# Nanobody mutations at the interface with a Streptomyces BIG2 domain-containing protein

Target, a BIG2 domain-containing protein from Streptomyces: MHDLCVRSGTTVNVVLEPRVKSPWPQPRSSNPMLALVTSSATDSRGVTRVTVRAARTGTVTVTWGSQSAPLFTLRLSVAAYPVQ

Starting nanobody, numbered sequentially along the chain: EVQLVESGGGVVQPGGSLRLSCAASGFTEPTIQSYWYRQAAGIERELIARIDIDGDTIYVDSVKGRFTISRDNSENTMYLQMNSLRAEDTGLYYCAKRLRLVDSSGLIIWGQGTLVTVSS

Modelled complex:
């Protein structure tokens, strides 16, 4: 799991290196109203690039894999103002 | 929260110079790599310069000798000094920073871009 705090309106690219046995599954946002997966694409080398737009304040997770055995989780804390 | 803000773009004559700035805020851990990208109309965004955590730099051939990436460790600011500008340098210039994830995967945080126009 990786935690990240961003301001609302921020775009984050998640760059995932190729998996040995299978491609990365499609990610899911725990609340698309707060943070939306706007694109997910895998290039010819197997590198997967996912775009997440952090739209509204709150805490949200973006998860690859099942809830019981996630491959990776990004936890976004979306703030209205910069955190100092 | 992490944020990148580019500034310093504008209109300049061929042969002129500009200095772009990328102000970073909210970054609490070291950035592995920092980048300048540019995007001309109808073209995919291209990497033009990179600076690593150790200060090592890489440039694409089209800007070598003309552009210099640098940073100010005390101000969390990265720069792109652009000299001998040409019409083909016109475009939207983005800074980006890579944060580490597990393994060699990463998170890239992008700025909003600053426009550089090299006028006739």
């Amino acid at each position: 799991m990786h935690d990240l705090c961003v301001r609302s309106g921020t775009t984050v690219n998640v760059v995932l290196e190729p998996r040995v046995k299978s491609p990365w599954p499609q990610p899911r946002s725990s609340n698309p109203m707060l943070a939306l997966v706007t694109s997910s694409a895998t290039d010819s080398r197997g590198v997967t690039r996912v775009t997440v737009r952090a739209a509204r304040t709150g805490t949200v997770t973006v998860t690859w894999g099942s809830q019981s055995a996630p491959l990776f989780t990004l936890r976004l804390s979306v703030a209205a103002y910069p955190v100092q | 929260e992490v944020q990148l803000v580019e500034s310093g773009g504008g209109v300049v004559q061929p042969g002129g110079s500009l200095r772009l700035s990328c102000a970073a805020s909210g970054f609490t851990e070291p950035t592995i790599q920092s980048y300048w990208y540019r995007q001309a109309a109808g073209i995919e965004r291209e990497l033009i310069a990179r600076i690593d955590i150790d200060g090592d730099t890489i440039y694409v051939d089209s800007v070598k000798g003309r552009f210099t990436i640098s940073r100010d460790n005390s101000e969390n600011t990265m720069y792109l000094q652009m000299n001998s500008l040409r019409a083909e340098d016109t475009g939207l210039y983005y800074c980006a920073k890579r944060l580490r994830l597990v393994d060699s995967s990463g998170l890239i945080i992008w700025g909003q871009g600053t426009l550089v126009t090299v006028s006739s």

All structures and outcomes here are computed predictions, not laboratory measurements.

## The CDR1 and CDR3 loops

For the G26R/L107I mutant, the interface is predicted to bind worse than that of the starting nanobody, which remains the working design. The mutations add a positive charge to CDR1 and a β-branched side chain to CDR3. Neither design is placed reliably on the target, so contacts cannot explain the loss.

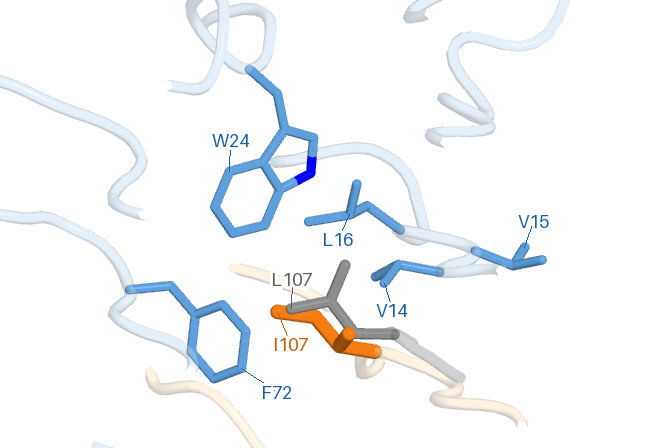
L107I near target V14, L16 and F72, with the old binder laid onto the new pose (old side chain gray, new orange, target blue). Throughout, dashed lines are the polar contacts of just the one model drawn; a bond that most other predictions lack is treated as absent in the text.

With G26A, modelled binding drops. Alanine restricts a flexible CDR1 glycine, which may matter since both mutants lacking it fare worse, but there is no dependable structure to confirm this.

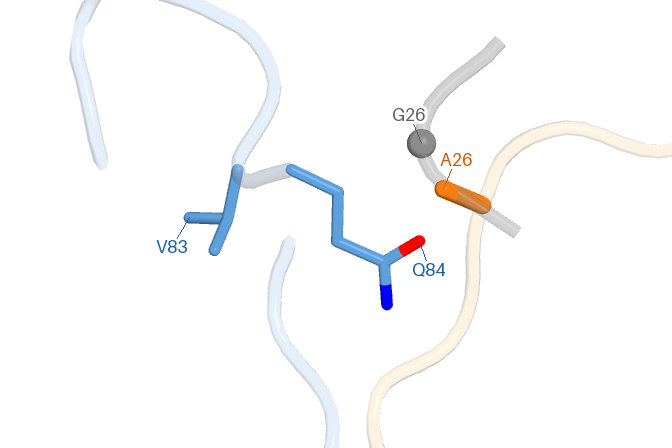
G26A with target V83 and Q84.

The predicted effect of L101I on binding is about neutral, and it is not kept. This CDR3 swap moves a branch point while preserving size and hydrophobicity. The binding mode stays uncertain.

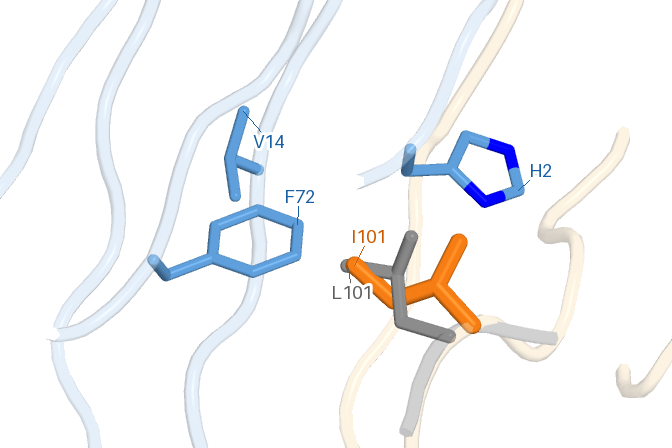
L101I with target H2, V14 and F72.

Relative to the working design, computed binding deteriorates with R100H/S104A. CDR3 gives up a long cationic side chain and a hydroxyl, but neither complex is well defined and the two effects cannot be separated.

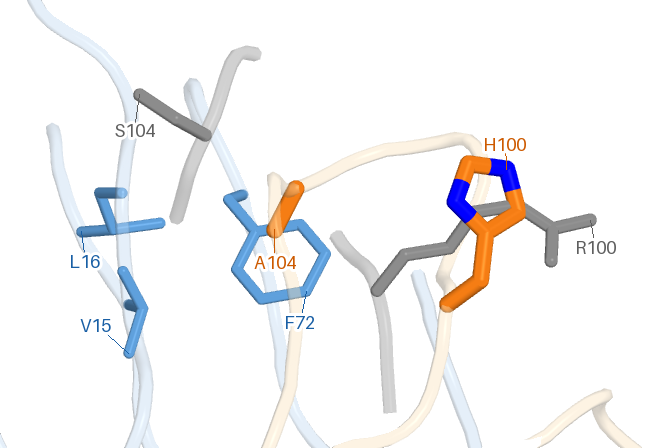
R100H/S104A near target V15, L16 and F72, with the old binder laid onto the new pose.

In terms of predicted binding, L99I is an improvement, and this mutant becomes the working design. The nanobody now takes a defined position on the target, although its I99 makes no persistent contact there. The benefit may be indirect: isoleucine favors an extended backbone and could help shape CDR3 for pairing with a target strand.

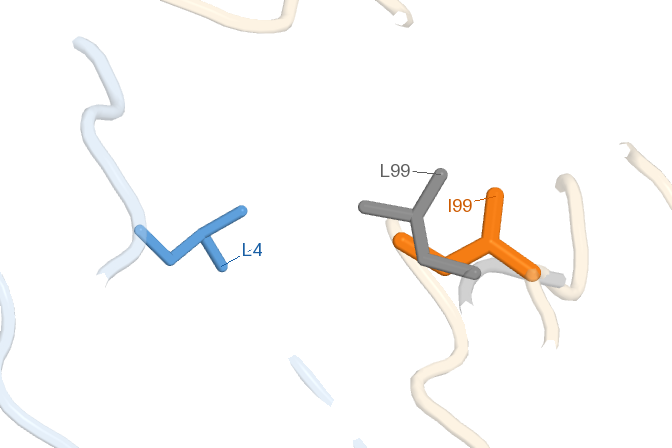
L99I with target L4.

## Side chains around the target's V12–E17 stretch and H2

The L101H/L107A mutant is predicted to bind far worse. In the working design, binder L101 rests against target H2 and F72, and binder L107 against target V14. Histidine is more polar and alanine much shorter, so both may erode hydrophobic packing, and the mutant has no reliable placement.

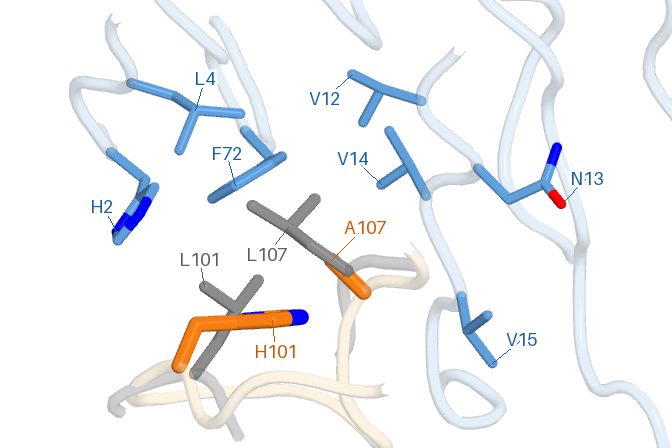
L101H/L107A laid onto the earlier design's pose, with target H2, V12, V14 and F72.

With L107V alone, modelled binding drops sharply. The binder's leucine reaches target V14, whereas the valine mutant has no well-defined binding mode. Hydrophobicity alone appears insufficient at this position, which probably also needs leucine's length or shape.

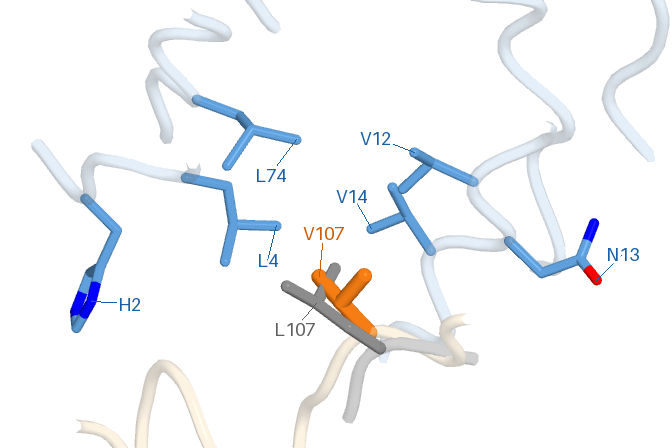
L107V with target L4, V12, V14 and L74.

The predicted effect of E29Y on binding is strongly detrimental. E29 in CDR1 only grazes target H2, yet with tyrosine the whole complex becomes uncertain. So light a contact does not explain the loss, though the ring's bulk or the missing charge may contribute.

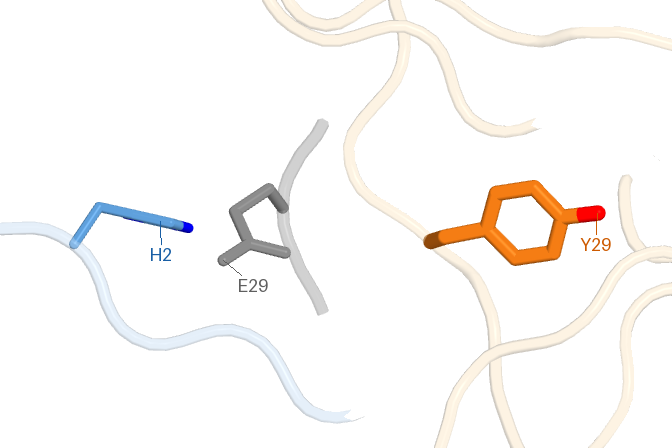
E29Y laid onto the earlier design's pose, with target H2.

Compared with the working design, computed binding deteriorates with S104T. Binder S104 lies against E17 in a target loop, and the threonine mutant cannot be placed with confidence. Since the hydroxyl is preserved, the added methyl may crowd this part of CDR3 or alter its conformation.

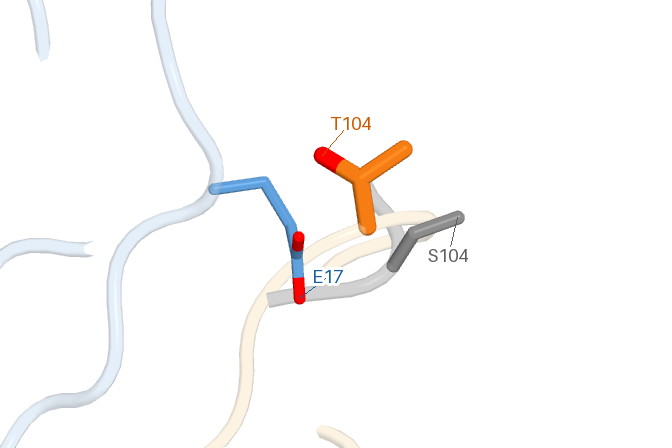
S104T with target E17.

For predicted binding, S105T is neither a clear gain nor a loss, and serine stays. Binder S105 touches target L16 and hydrogen-bonds to the backbone of target E17. Threonine keeps the L16 contact and reaches target F72 but loses that bond, while binder S104 gains a backbone hydrogen bond with E17. These changes plausibly cancel.

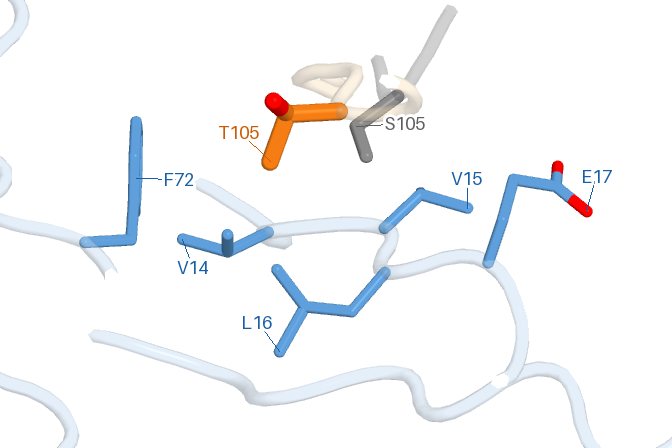
S105T with target L16, E17 and F72.

For the I108L mutant, the interface is expected to bind far worse. I108 in CDR3 forms a backbone hydrogen bond with target N13 and packs against N13 and V15, whereas leucine leaves the arrangement unresolved. Isoleucine's β-branching probably suits this strand-like pairing better.

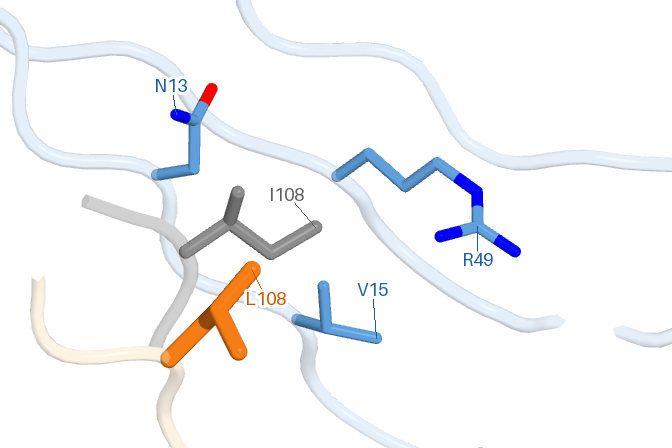
I108L with target N13, V15 and R49.

With E29S/L107E, modelled binding falls steeply. The mutations replace the binder residues that brush target H2 and cover target V14, and no trustworthy complex emerges. A carboxylate against nonpolar V14 is likely to be costly, but its share cannot be separated from that of E29S.

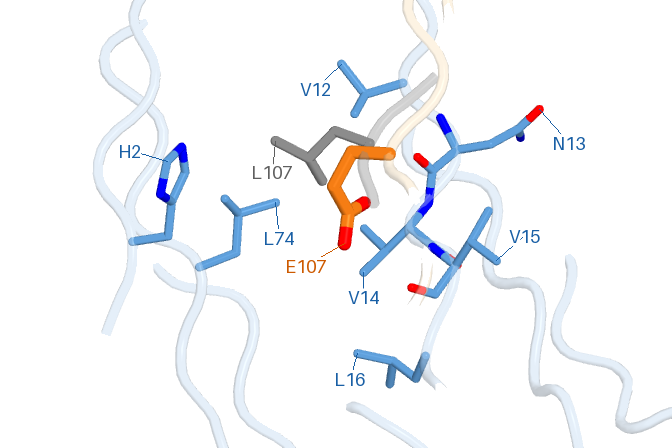
L107E laid onto the earlier design's pose, with target V12, V14 and L74.

The effect of L101K on computed binding is severely detrimental. Binder L101 contacts the rings of target H2 and F72, while the lysine mutant lacks a settled position. A charged, flexible side chain seems poorly suited to this aromatic patch.

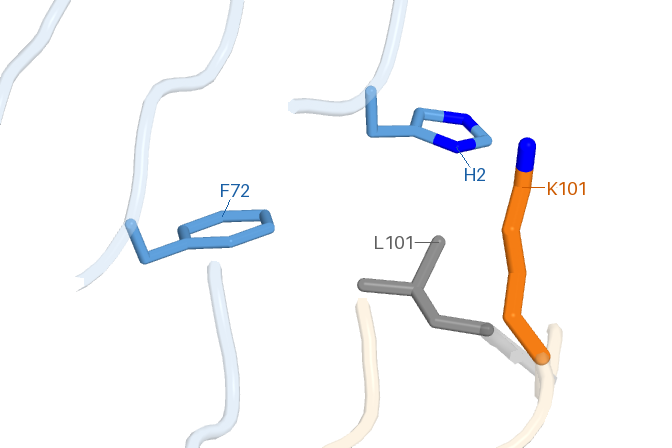
L101K laid onto the earlier design's pose, with target H2 and F72.

Relative to the working design, predicted binding weakens with G106L/I109A. In CDR3, G106 pairs its backbone with target V15, and I109 leans on target V12. The mutant's placement is uncertain, and the cause could be added bulk at 106, lost packing at 109, or both.

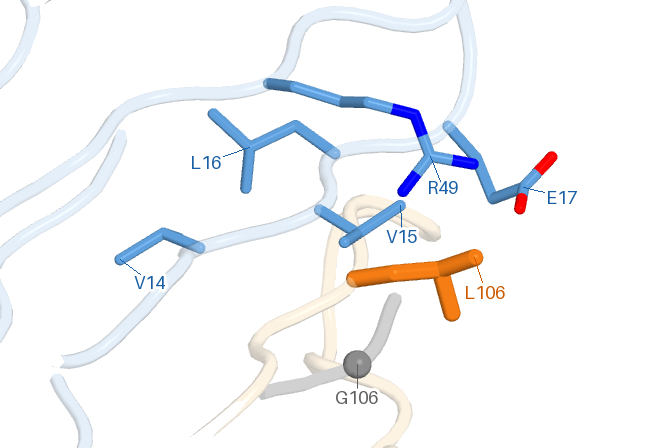
G106L laid onto the earlier design's pose, with target V15, E17 and R49.

In terms of predicted binding, R98L is a large step backward. Binder R98, near the base of CDR3, only skims target V15 and E17, yet the leucine mutant has no dependable binding mode. Lost attraction to the acidic E17 is a possible reason, although the contacts are too faint to establish it.

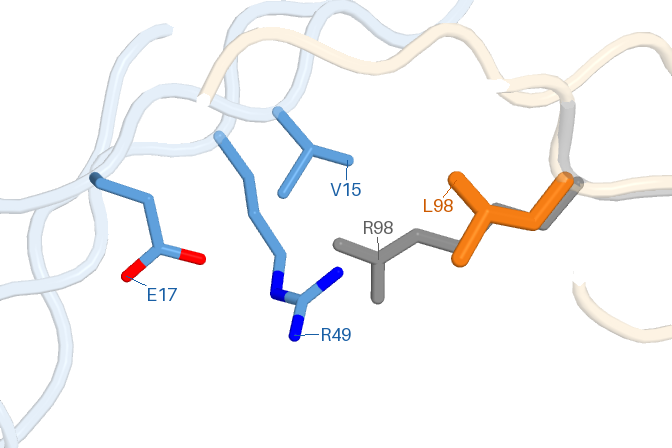
R98L with target V15, E17 and R49.

## The middle of CDR3 and the target's H2–F72 patch

The G106S mutant is predicted to bind far better and becomes the working design. Serine preserves the backbone hydrogen bond with target V15. Elsewhere, binder E29 gains a hydrogen bond to target H2 and binder L107 reaches target V12, while binder S105 loses its bond to the target E17 backbone. Serine adds no contact itself, so it may act by steadying the paired backbone without leucine's bulk.

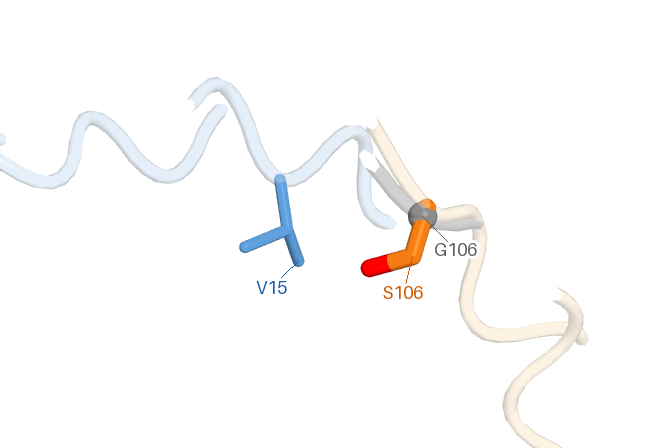
G106S with target V15.

With E29R, modelled binding drops, and glutamate is retained. Binder E29 both hydrogen-bonds to and packs against target H2. Arginine keeps only a hydrogen bond, although binder S104 gains contact with target E17. Together with the tyrosine result, this suggests that a smaller, acidic side chain better suits the histidine.

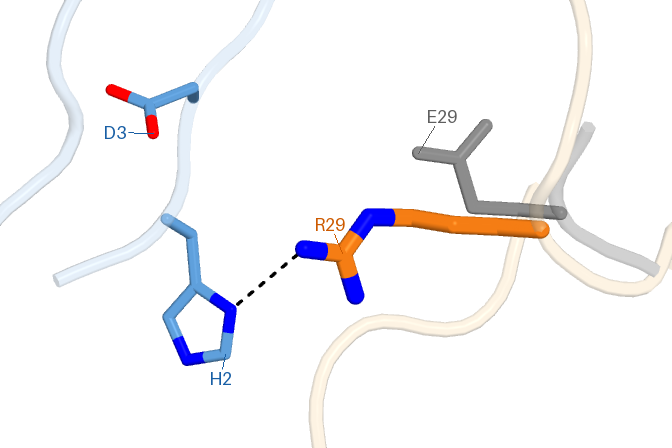
E29R with target H2 and D3.

The predicted effect of L101I/V102T on binding is favorable, and both mutations are carried forward. Binder I101 meets target H2 and F72 as leucine does, and position 102 has no lasting target contact before or after. Further along CDR3, S104 gains a backbone hydrogen bond with target E17, S105 reaches target F72 and L107 reaches target L74, suggesting a better-seated loop. L101I alone is about neutral in the starting nanobody, but the background differs, so neither mutation can take sole credit.

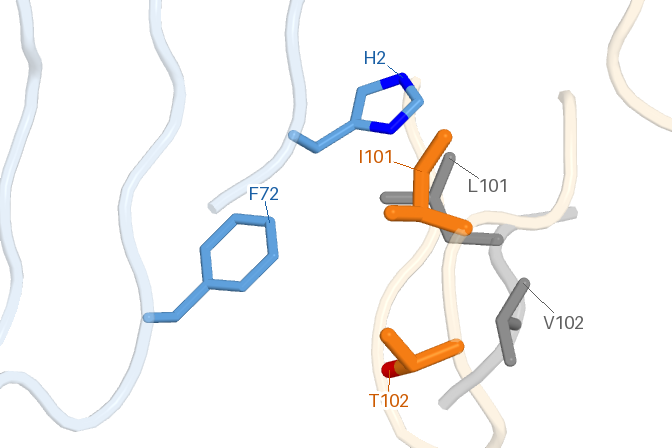
L101I/V102T with target H2 and F72.

Relative to the working design, computed binding improves with S105V, which is kept. Binder S105 at this stage touches only target F72, whereas valine covers both L16 and F72, although binder L107 loses contact with target L74. A fully nonpolar side chain plausibly suits this patch. Unlike the earlier threonine, valine carries no hydroxyl and replaces a serine that has already lost its bond to target E17.

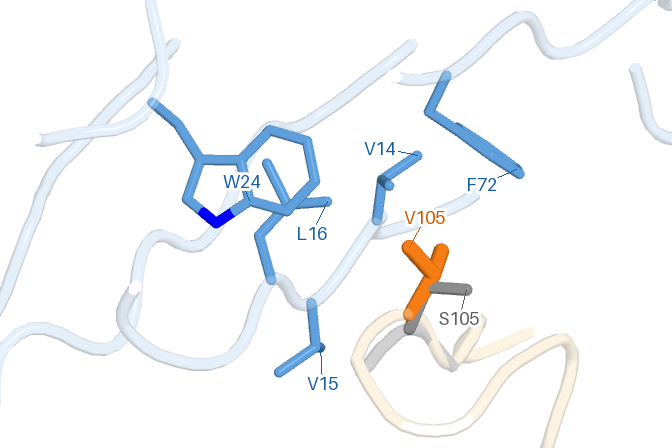
S105V with target V14, L16, W24 and F72.

## The whole interface

The best design carries L99I/L101I/V102T/S105V/G106S. It is predicted to bind far better than the starting nanobody, through a confidently modelled interface.

Final sequence: EVQLVESGGGVVQPGGSLRLSCAASGFTEPTIQSYWYRQAAGIERELIARIDIDGDTIYVDSVKGRFTISRDNSENTMYLQMNSLRAEDTGLYYCAKRIRITDSVSLIIWGQGTLVTVSS

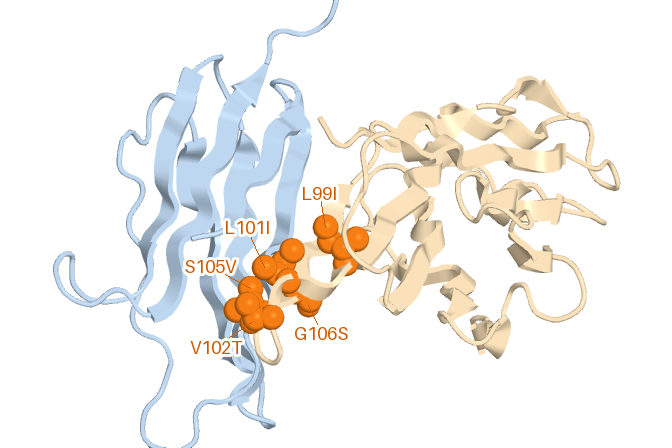
The final complex, with the target pale blue, the binder pale orange and side chains that differ from the start as orange spheres.

The predictions favor a binder that extends the target's sheet. Binder S104, S106, I108 and framework W110 form backbone hydrogen bonds with target E17, V15, N13 and T11, respectively. Along this stretch, serine is preferred to threonine at 104 and to glycine at 106, and isoleucine to leucine at 108. The binder's N-terminus, which no mutant probes, also takes part: V2 pairs with the backbone of target C5, and E1 forms a salt bridge with target R7.

Around this backbone pairing, the predictions favor closely fitted aliphatic side chains: binder I101 on target H2 and F72, V105 on target L16 and F72, L107 on target V12 and V14, and I109 on target V12. Charges are favored where they have partners, with binder E29 hydrogen-bonded to target H2 and binder R98 in a salt bridge with target E17. Isoleucine is preferred at binder position 99 despite making no stable contact.

The predictions argue against placing charge on the hydrophobic patches, shortening binder L107, replacing R98 with leucine, or putting tyrosine or arginine at position 29. Even conservative swaps in CDR3 can shift predicted binding greatly, so side-chain shape deserves as much attention as polarity.